Student: The target is a winged helix-turn-helix transcriptional regulator from Rhodanobacteraceae: MTCAEAVETPLRGRLQFLILNHMVHCYPAHFNASFAALADATRRGVLDQLARGDASITDLADKFEMTLTGMKKHVGVLEMAGLVTTEKVGRVRTCRIGPCRLEEEMEWIARYRQVWDARFEALDGVIDELKRQEKARGRKKRK

The starting design is a 77-residue minibinder: SLRELVEELKATADEHGRELGEIDRLLRQILEAQAGADPVKIAELFRELSEVAERGERTYQRAVDFAEAAFEALAND

Structure prediction before any mutation:
Amino acid sequence: MTCAEAVETPLRGRLQFLILNHMVHCYPAHFNASFAALADATRRGVLDQLARGDASITDLADKFEMTLTGMKKHVGVLEMAGLVTTEKVGRVRTCRIGPCRLEEEMEWIARYRQVWDARFEALDGVIDELKRQEKARGRKKRK
Amino acid sequence: SLRELVEELKATADEHGRELGEIDRLLRQILEAQAGADPVKIAELFRELSEVAERGERTYQRAVDFAEAAFEALAND
Repeated sequence: MTCAEAVETPLRGRLQFLILNHMVHCYPAHFNASFAALADATRRGVLDQLARGDASITDLADKFEMTLTGMKKHVGVLEMAGLVTTEKVGRVRTCRIGPCRLEEEMEWIARYRQVWDARFEALDGVIDELKRQEKARGRKKRK
Repeated sequence: SLRELVEELKATADEHGRELGEIDRLLRQILEAQAGADPVKIAELFRELSEVAERGERTYQRAVDFAEAAFEALAND
């Protein structure tokens, strides 16, 4: 009983720590704009087109056979996600890929990896202890 | 068994750790491609990033599911 309690209590605490302290909602929410922007086939096609050269929103609308208003919405989503920029040159709004502003994403991933690595190492100790408990139980049953 | 659930959690966490490393690498490569003025590479790297991030979200959710199952196994005994 005492040995089982000594192991079961630390294990429970470690699992609660992993569950309560991992960033359950942060990964998708933090990258949500970027992932939502890339989930649409039209927006992926727009990025492919812009990789070949800058284009006006009018040119993109014509290329993708949609209204100017529809293309403005797609470009707006891409710009809010930091994947394209627009610039007014005379009366024309020109789109291009980047410059990408990824500082927040880079900082977040570095911190998240550190937290994840720490949980990882703690979990190895838990597994080792559970294996030791099973071995001890098997010996008692045989005797 | 509790040990099997915790082992599944560990394996899933290892997989997610590799996905986080892939994401970090892709972000660095996008910045390098931007510095080199290579928009074709940037577009390709964003596509790869989207794919890894989507896979990573599913792996992450599996890890949460295993952790919750392990916690429930502890509560029942």

Where do they meet?

Tutor: The binder lays two helices across a largely helical, hydrophobic surface. Its first helix runs along the target from Glu134, past Phe120 and Trp116, to a loop around Cys100. Its second crosses target Leu38, Phe35, Tyr27 and Ile19. All structures and effects on binding here are computed, not measured.

Student: What does Gln34→Met do?

Tutor: It makes a poorer predicted binder. Gln34, in the first helix, hydrogen-bonds to the backbone of target Cys100. Methionine's side chain cannot replace that bond, and it lies against target Leu102 and Met106 in a changed pose.

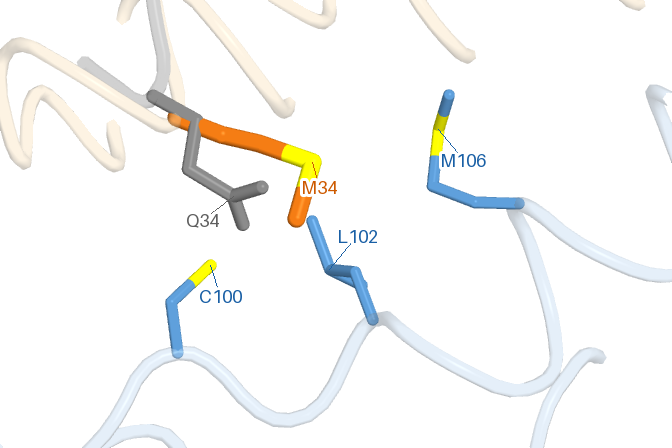
Gln34→Met near target Cys100, Leu102 and Met106, with the old side chain gray, the new orange and the target blue. Here and below, any dashes link polar atoms that lie close in one sampled model; a bond that most other predictions lack is treated as absent in the text.

Student: And Gln34→Ser?

Tutor: Predicted binding is poorer again. The binder shifts, and serine only grazes target Cys100 and Leu102. Together, these mutants suggest that the position needs both reach and a polar tip.

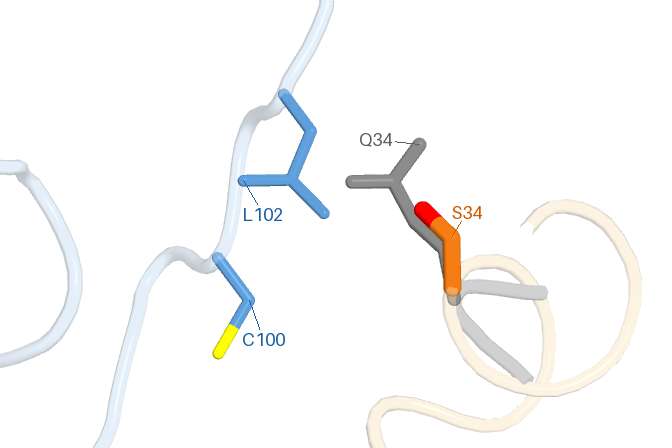
Gln34→Ser beside target Cys100 and Leu102.

Student: What about Leu27→Ile?

Tutor: That is a poorer predicted binder. Leu27, in the first helix, rests on target Leu102, Glu105 and Met106, whereas isoleucine meets Ile109 in another pose. The two are equally large, so branching next to the backbone may be the problem.

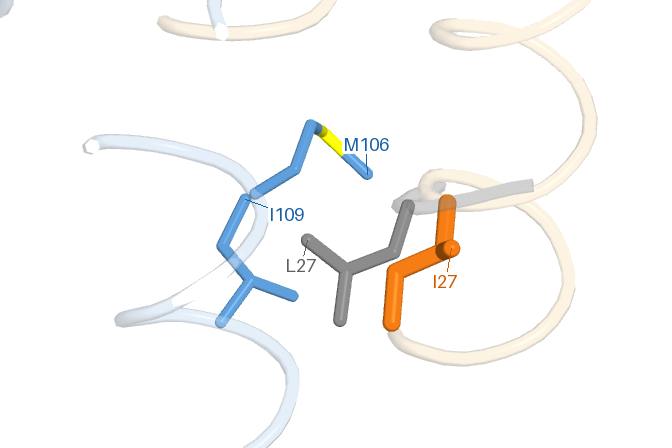
Leu27→Ile with target Met106 and Ile109.

Student: Suppose we combine Leu9→Asp, Leu20→Met, Ile23→Gln and Ser50→Val.

Tutor: The mutant is a far poorer predicted binder, with no reliable placement. Binder Leu9 normally covers target Leu123, Leu20 sits among Tyr27, Tyr112 and Trp116, Ile23 covers Phe31 and Ile109, and Ser50 touches Leu38. Polar groups at 9 and 23 plausibly suit such greasy patches badly, but no single swap can be blamed.

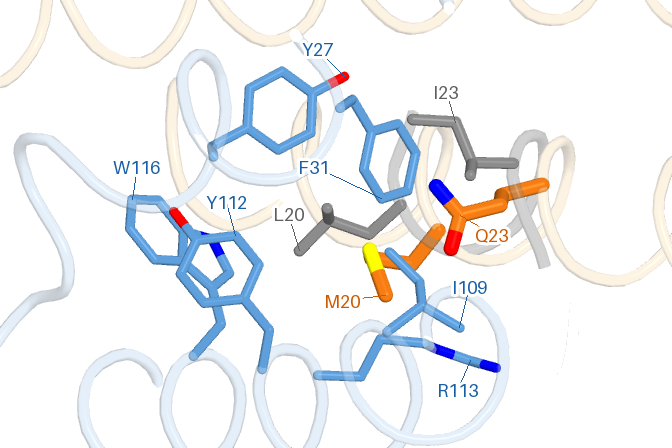
Leu20→Met and Ile23→Gln, laid onto the earlier pose, near target Phe31, Ile109, Tyr112 and Trp116.

Student: How do Arg3→Gln, Glu7→Arg, Ala43→His and Glu57→Met fare?

Tutor: They give a far poorer predicted binder, whose position is uncertain. The swaps remove salt bridges from binder Arg3 to target Glu134 and from binder Glu7 to target Lys131, where arginine might be repelled. The second helix also changes, beside target Leu47 and Tyr27, so charge may be only part of it.

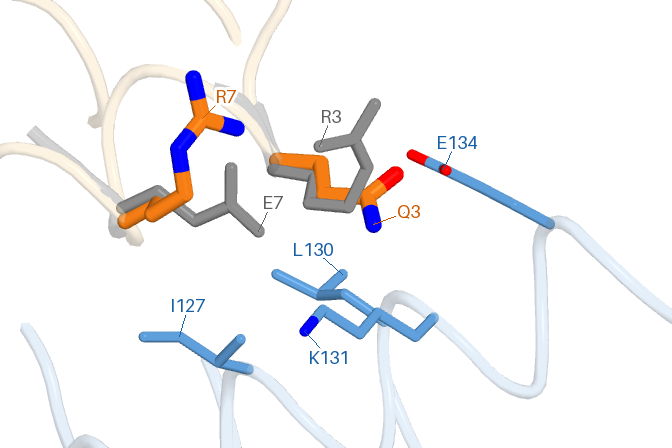
Arg3→Gln and Glu7→Arg, laid onto the earlier pose, near target Lys131 and Glu134.

Student: What happens with Phe46→Trp?

Tutor: The predicted binder is poorer. Phe46, in the second helix, sits among target Leu38, Leu83 and Cys100. Tryptophan keeps Leu38 but otherwise meets Phe31, Phe35, Glu105 and Ile109 as the binder repositions. Its larger ring may not fit the original niche.

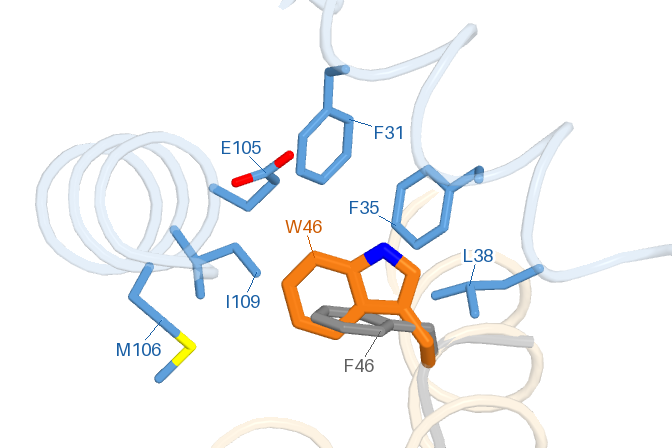
Phe46→Trp among target Phe31, Phe35, Leu38 and Ile109.

Student: And Ala53→Lys with Ala67→Val?

Tutor: That pair is a far poorer predicted binder, without a trustworthy pose. These second-helix alanines lie against target Phe35 and Ile19, respectively. A charge beside the aromatic ring could be costly, as could crowding at Ile19.

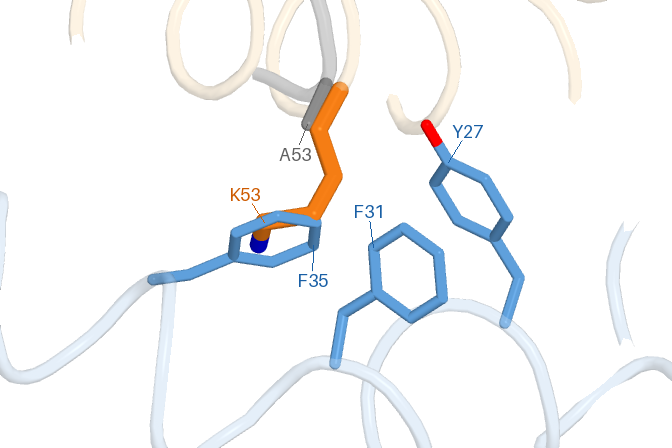
Ala53→Lys, laid onto the earlier pose, near target Tyr27, Phe31 and Phe35.

Student: What about Glu7→Arg, Lys10→Gln, Ile42→Ala and Ala75→Met?

Tutor: They make a poorer predicted binder. The pose changes, and the salt bridges from binder Glu7 and Lys10 to target Lys131 and Asp124 disappear. Binder Ala42 gives up the packing on target Ile97. New contacts, from Gln10 to target Lys131 and from Met75 to target Glu8, apparently fail to compensate.

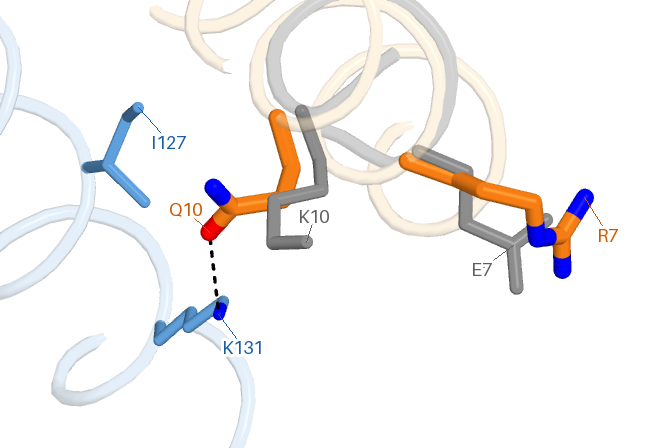
Lys10→Gln and Glu7→Arg near target Ile127 and Lys131.

Student: Does Asp14→Asn with Ile30→Val matter?

Tutor: The mutant is about as good a predicted binder. In the first helix, Val30 covers target Cys100 and Leu102 just as isoleucine does, and Asn14 picks up target Phe120 to no clear benefit. The starting sequence remains the best design so far.

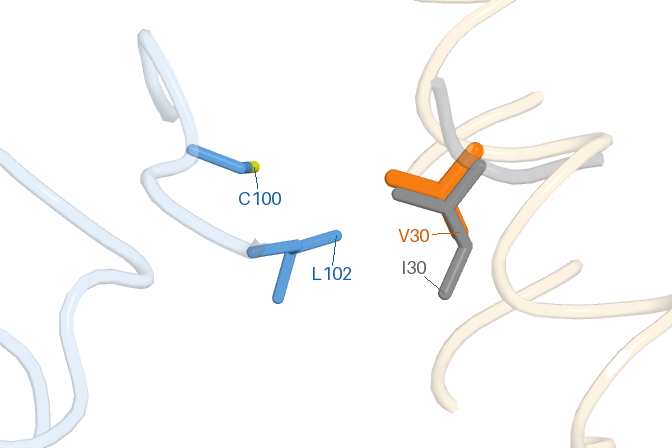
Ile30→Val against target Cys100 and Leu102.

Student: What of Leu20→Trp, Gln34→Trp, Ser50→Gly and Phe71→Leu?

Tutor: A far poorer predicted binder results. In its altered pose, Trp20 lacks leucine's contacts with target Tyr27, Ile109 and Tyr112, and Trp34 lacks the bond to target Cys100. Gly50 leaves target Leu38, while Leu71 moves to target Leu11 and Arg12. The bulky tryptophans are plausible culprits, though neither is isolated.

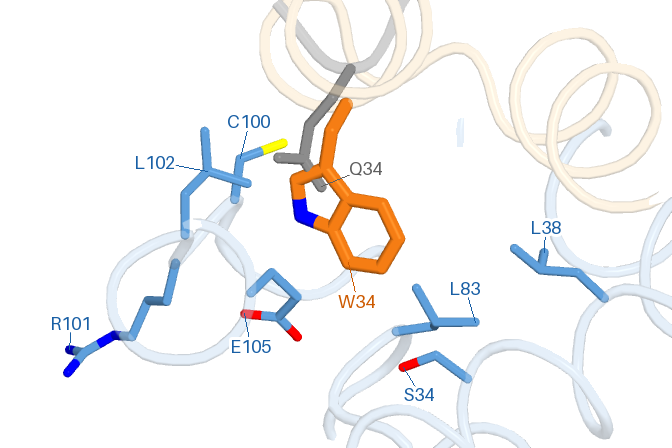
Gln34→Trp near target Leu38, Leu83, Cys100 and Leu102.

Student: And Leu20→Met with Gly21→Glu?

Tutor: This is a poorer predicted binder. The pose shifts, Met20 retains only target Trp116 from leucine's partners, and Glu21 finds no lasting contact. Leucine's compact shape may fill that aromatic patch better, although the glutamate could contribute.

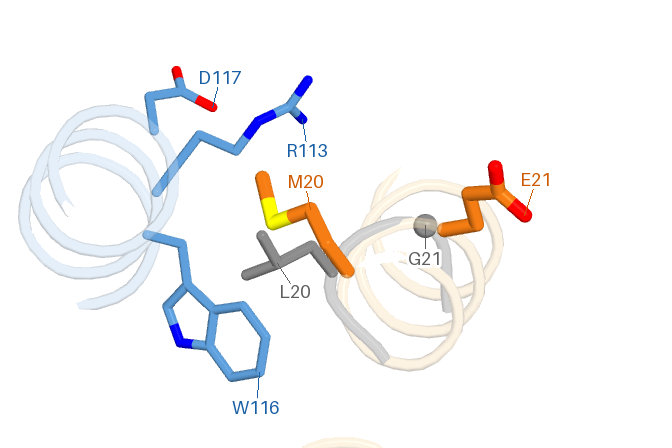
Leu20→Met and Gly21→Glu near target Arg113, Trp116 and Asp117.

Student: What does Phe46→Leu do?

Tutor: It gives a better predicted binder and becomes the best design so far. Leucine keeps target Leu38 and trades Leu83 and Cys100 for Leu47, while distant binder Val6 gains target Leu15. Given the tryptophan result, a smaller hydrophobic side chain seems to let the helices seat better.

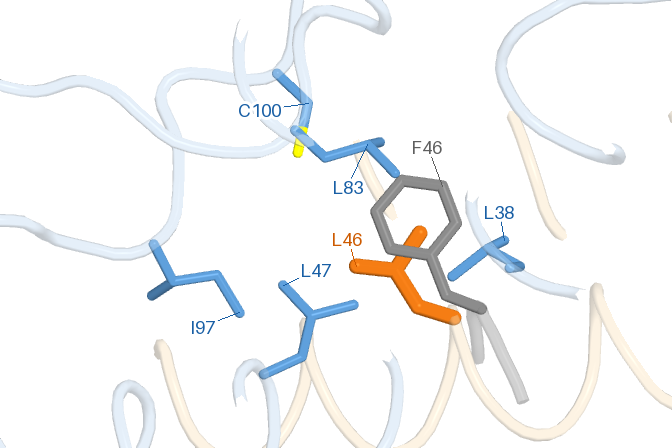
Phe46→Leu among target Leu38, Leu47, Leu83, Ile97 and Cys100.

Student: From there, what about Arg3→Lys, Ala13→Gly, Ala43→Leu and Leu46→Phe?

Tutor: That makes a far poorer predicted binder. Lys3 touches target Glu134 without a salt bridge, Gly13 loses target Trp116, and Leu43 meets target Leu38. The restored Phe46 lands by target Phe35 and Leu102 in a different pose. Undoing the leucine probably contributes, but the effects are entangled.

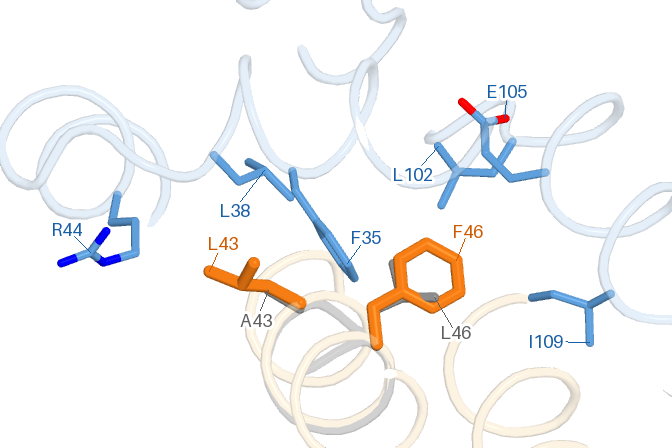
Leu46→Phe and Ala43→Leu near target Phe35, Leu38 and Leu102.

Student: And Ala13→Glu, Leu31→Met, Tyr60→His and Ala70→Val?

Tutor: The result is a poorer predicted binder. Glu13 gains a salt bridge to target Arg119 but loses its backbone bond to Trp116. His60 no longer reaches that tryptophan, and Met31 only brushes target Met106. Val70 adds packing on target Leu15 and Ile19, yet the losses around Trp116 may weigh more.

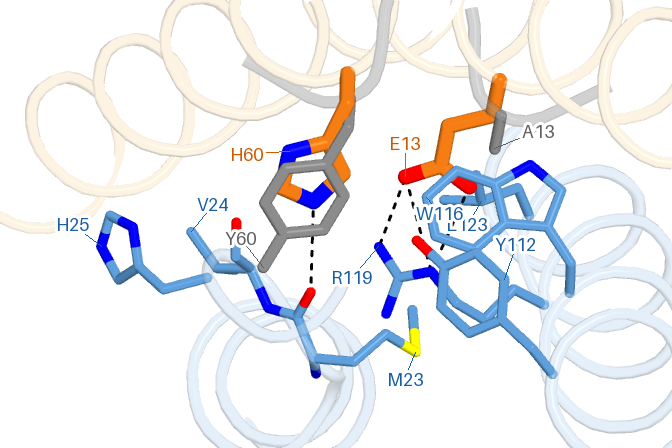
Tyr60→His and Ala13→Glu near target Met23, Trp116 and Arg119.

Student: How does Ala53→Leu fare alone?

Tutor: It is neither a better nor a poorer predicted binder, and is not kept. Leucine adds target Phe31 to the existing Phe35 contact, so there appears to be room for a larger hydrophobic group.

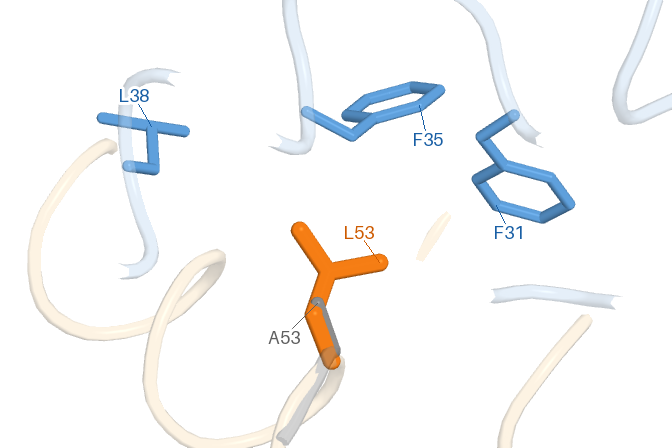
Ala53→Leu beside target Phe31, Phe35 and Leu38.

Student: And Ala13→Gly together with Ala53→Leu?

Tutor: The pair is a better predicted binder, and both swaps join the best design so far. Gly13 sheds alanine's packing but keeps the backbone bond to target Trp116. Backbone hydrogen bonds also appear at binder Leu53, with target Tyr27, and at target Phe120 and Val24, with binder Lys10 and Tyr60. Since Leu53 alone changes little, glycine seems to matter, perhaps by allowing a closer approach, though it may need the leucine.

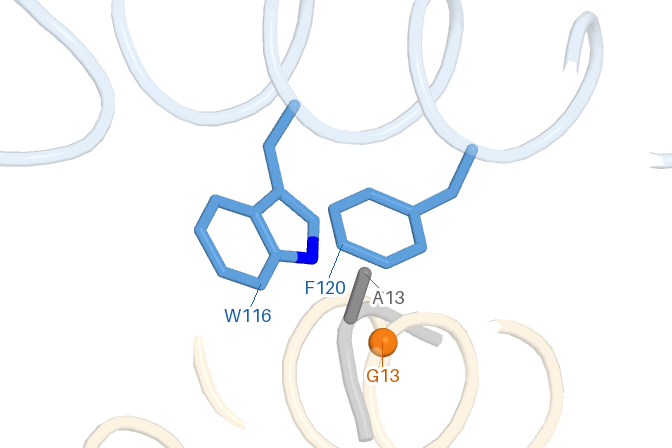
Ala13→Gly beside target Trp116 and Phe120.

Student: What does Phe71→Leu do by itself?

Tutor: It leaves an equally good predicted binder, so it is not adopted. Late in the second helix, leucine keeps target Gln16 and exchanges Leu15 for Ile19, while binder Glu57 loses target Tyr27. An aromatic ring seems unnecessary here.

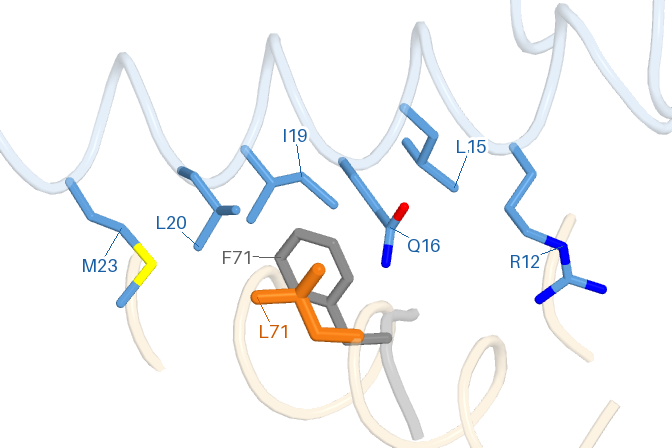
Phe71→Leu near target Leu15, Gln16 and Ile19.

Student: What about Asp24→Ala, Ser50→Gly, Phe71→Leu and Asp77→Gln?

Tutor: They make a better predicted binder, now the best design so far. Leu71 nestles against target Gln16, Ile19 and Leu20. Gln77, at the binder's end, removes a negative charge near target Glu8 but also a salt bridge to Arg137. Ala24 gives up a salt bridge to target Arg113, and Gly50 loses hydrogen bonds to target Leu38 and Arg44. Binder Gln34 gains a bond to the backbone of target Pro99. Smaller side chains may ease the fit, but the contacts do not fully explain the gain.

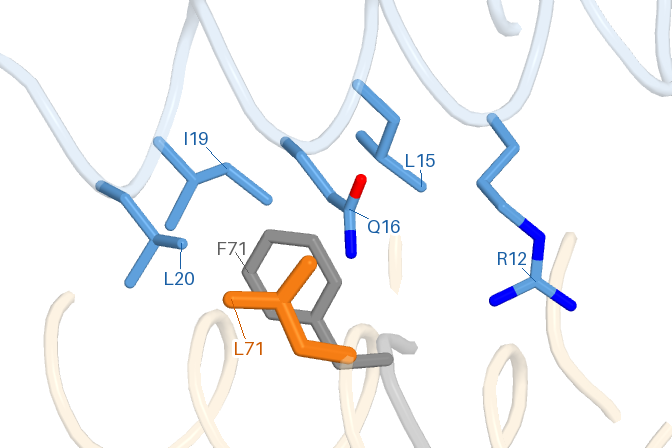
Phe71→Leu among target Gln16, Ile19 and Leu20.

Student: And Ala63→Met?

Tutor: That is a far poorer predicted binder. Ala63, in the second helix, has no stable target contact. Methionine reaches target Trp116 and Phe120, while binder Ala67 loses target Ile19. The added bulk may wedge the surfaces apart.

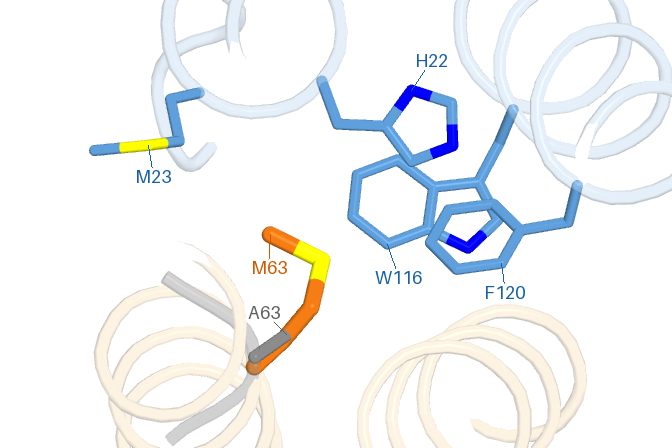
Ala63→Met near target His22, Met23, Trp116 and Phe120.

Student: Which design comes out best overall?

Tutor: The one carrying Ala13→Gly, Asp24→Ala, Phe46→Leu, Ser50→Gly, Ala53→Leu, Phe71→Leu and Asp77→Gln. It is a far better predicted binder than the start, with a confidently modelled interface: SLRELVEELKATGDEHGRELGEIARLLRQILEAQAGADPVKIAELLRELGEVLERGERTYQRAVDFAEAALEALANQ

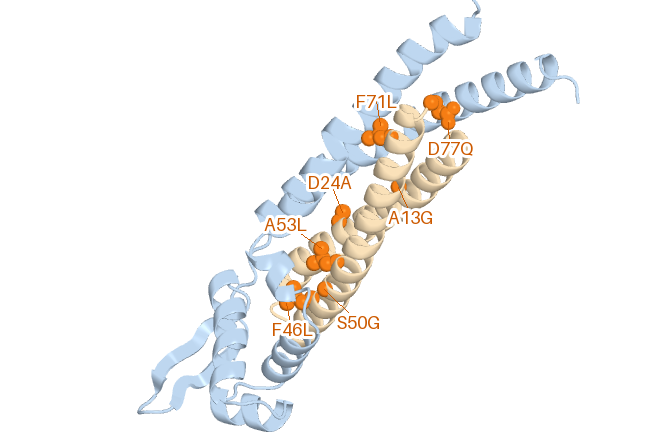
The final complex, with the target pale blue, the binder pale orange and the changed side chains as orange spheres.

Student: So what does this target want from a binder?

Tutor: The predictions favor moderately sized hydrophobic side chains along both helices: Leu20 against target Tyr112 and Trp116, Leu27 against target Leu102 and Met106, and Leu46 against target Leu38. Binder position 53 accepts alanine or leucine, and 71 phenylalanine or leucine.

They also favor Gln34 for bonding to the target's loop backbone, and little bulk near target Trp116, with Gly13 and Ala63 leaving room beside binder Tyr60. Binder Arg3, Glu7 and Lys10 complement target Glu134, Lys131 and Asp124, although the evidence for them, as for Leu20 and Tyr60, comes from combined swaps.

The predictions weigh against large rings at 46, isoleucine at 27 and methionine at 63, and less certainly against charges on hydrophobic patches. Extra contacts alone are a poor guide, since a side chain can gain neighbors while unsettling the whole fit.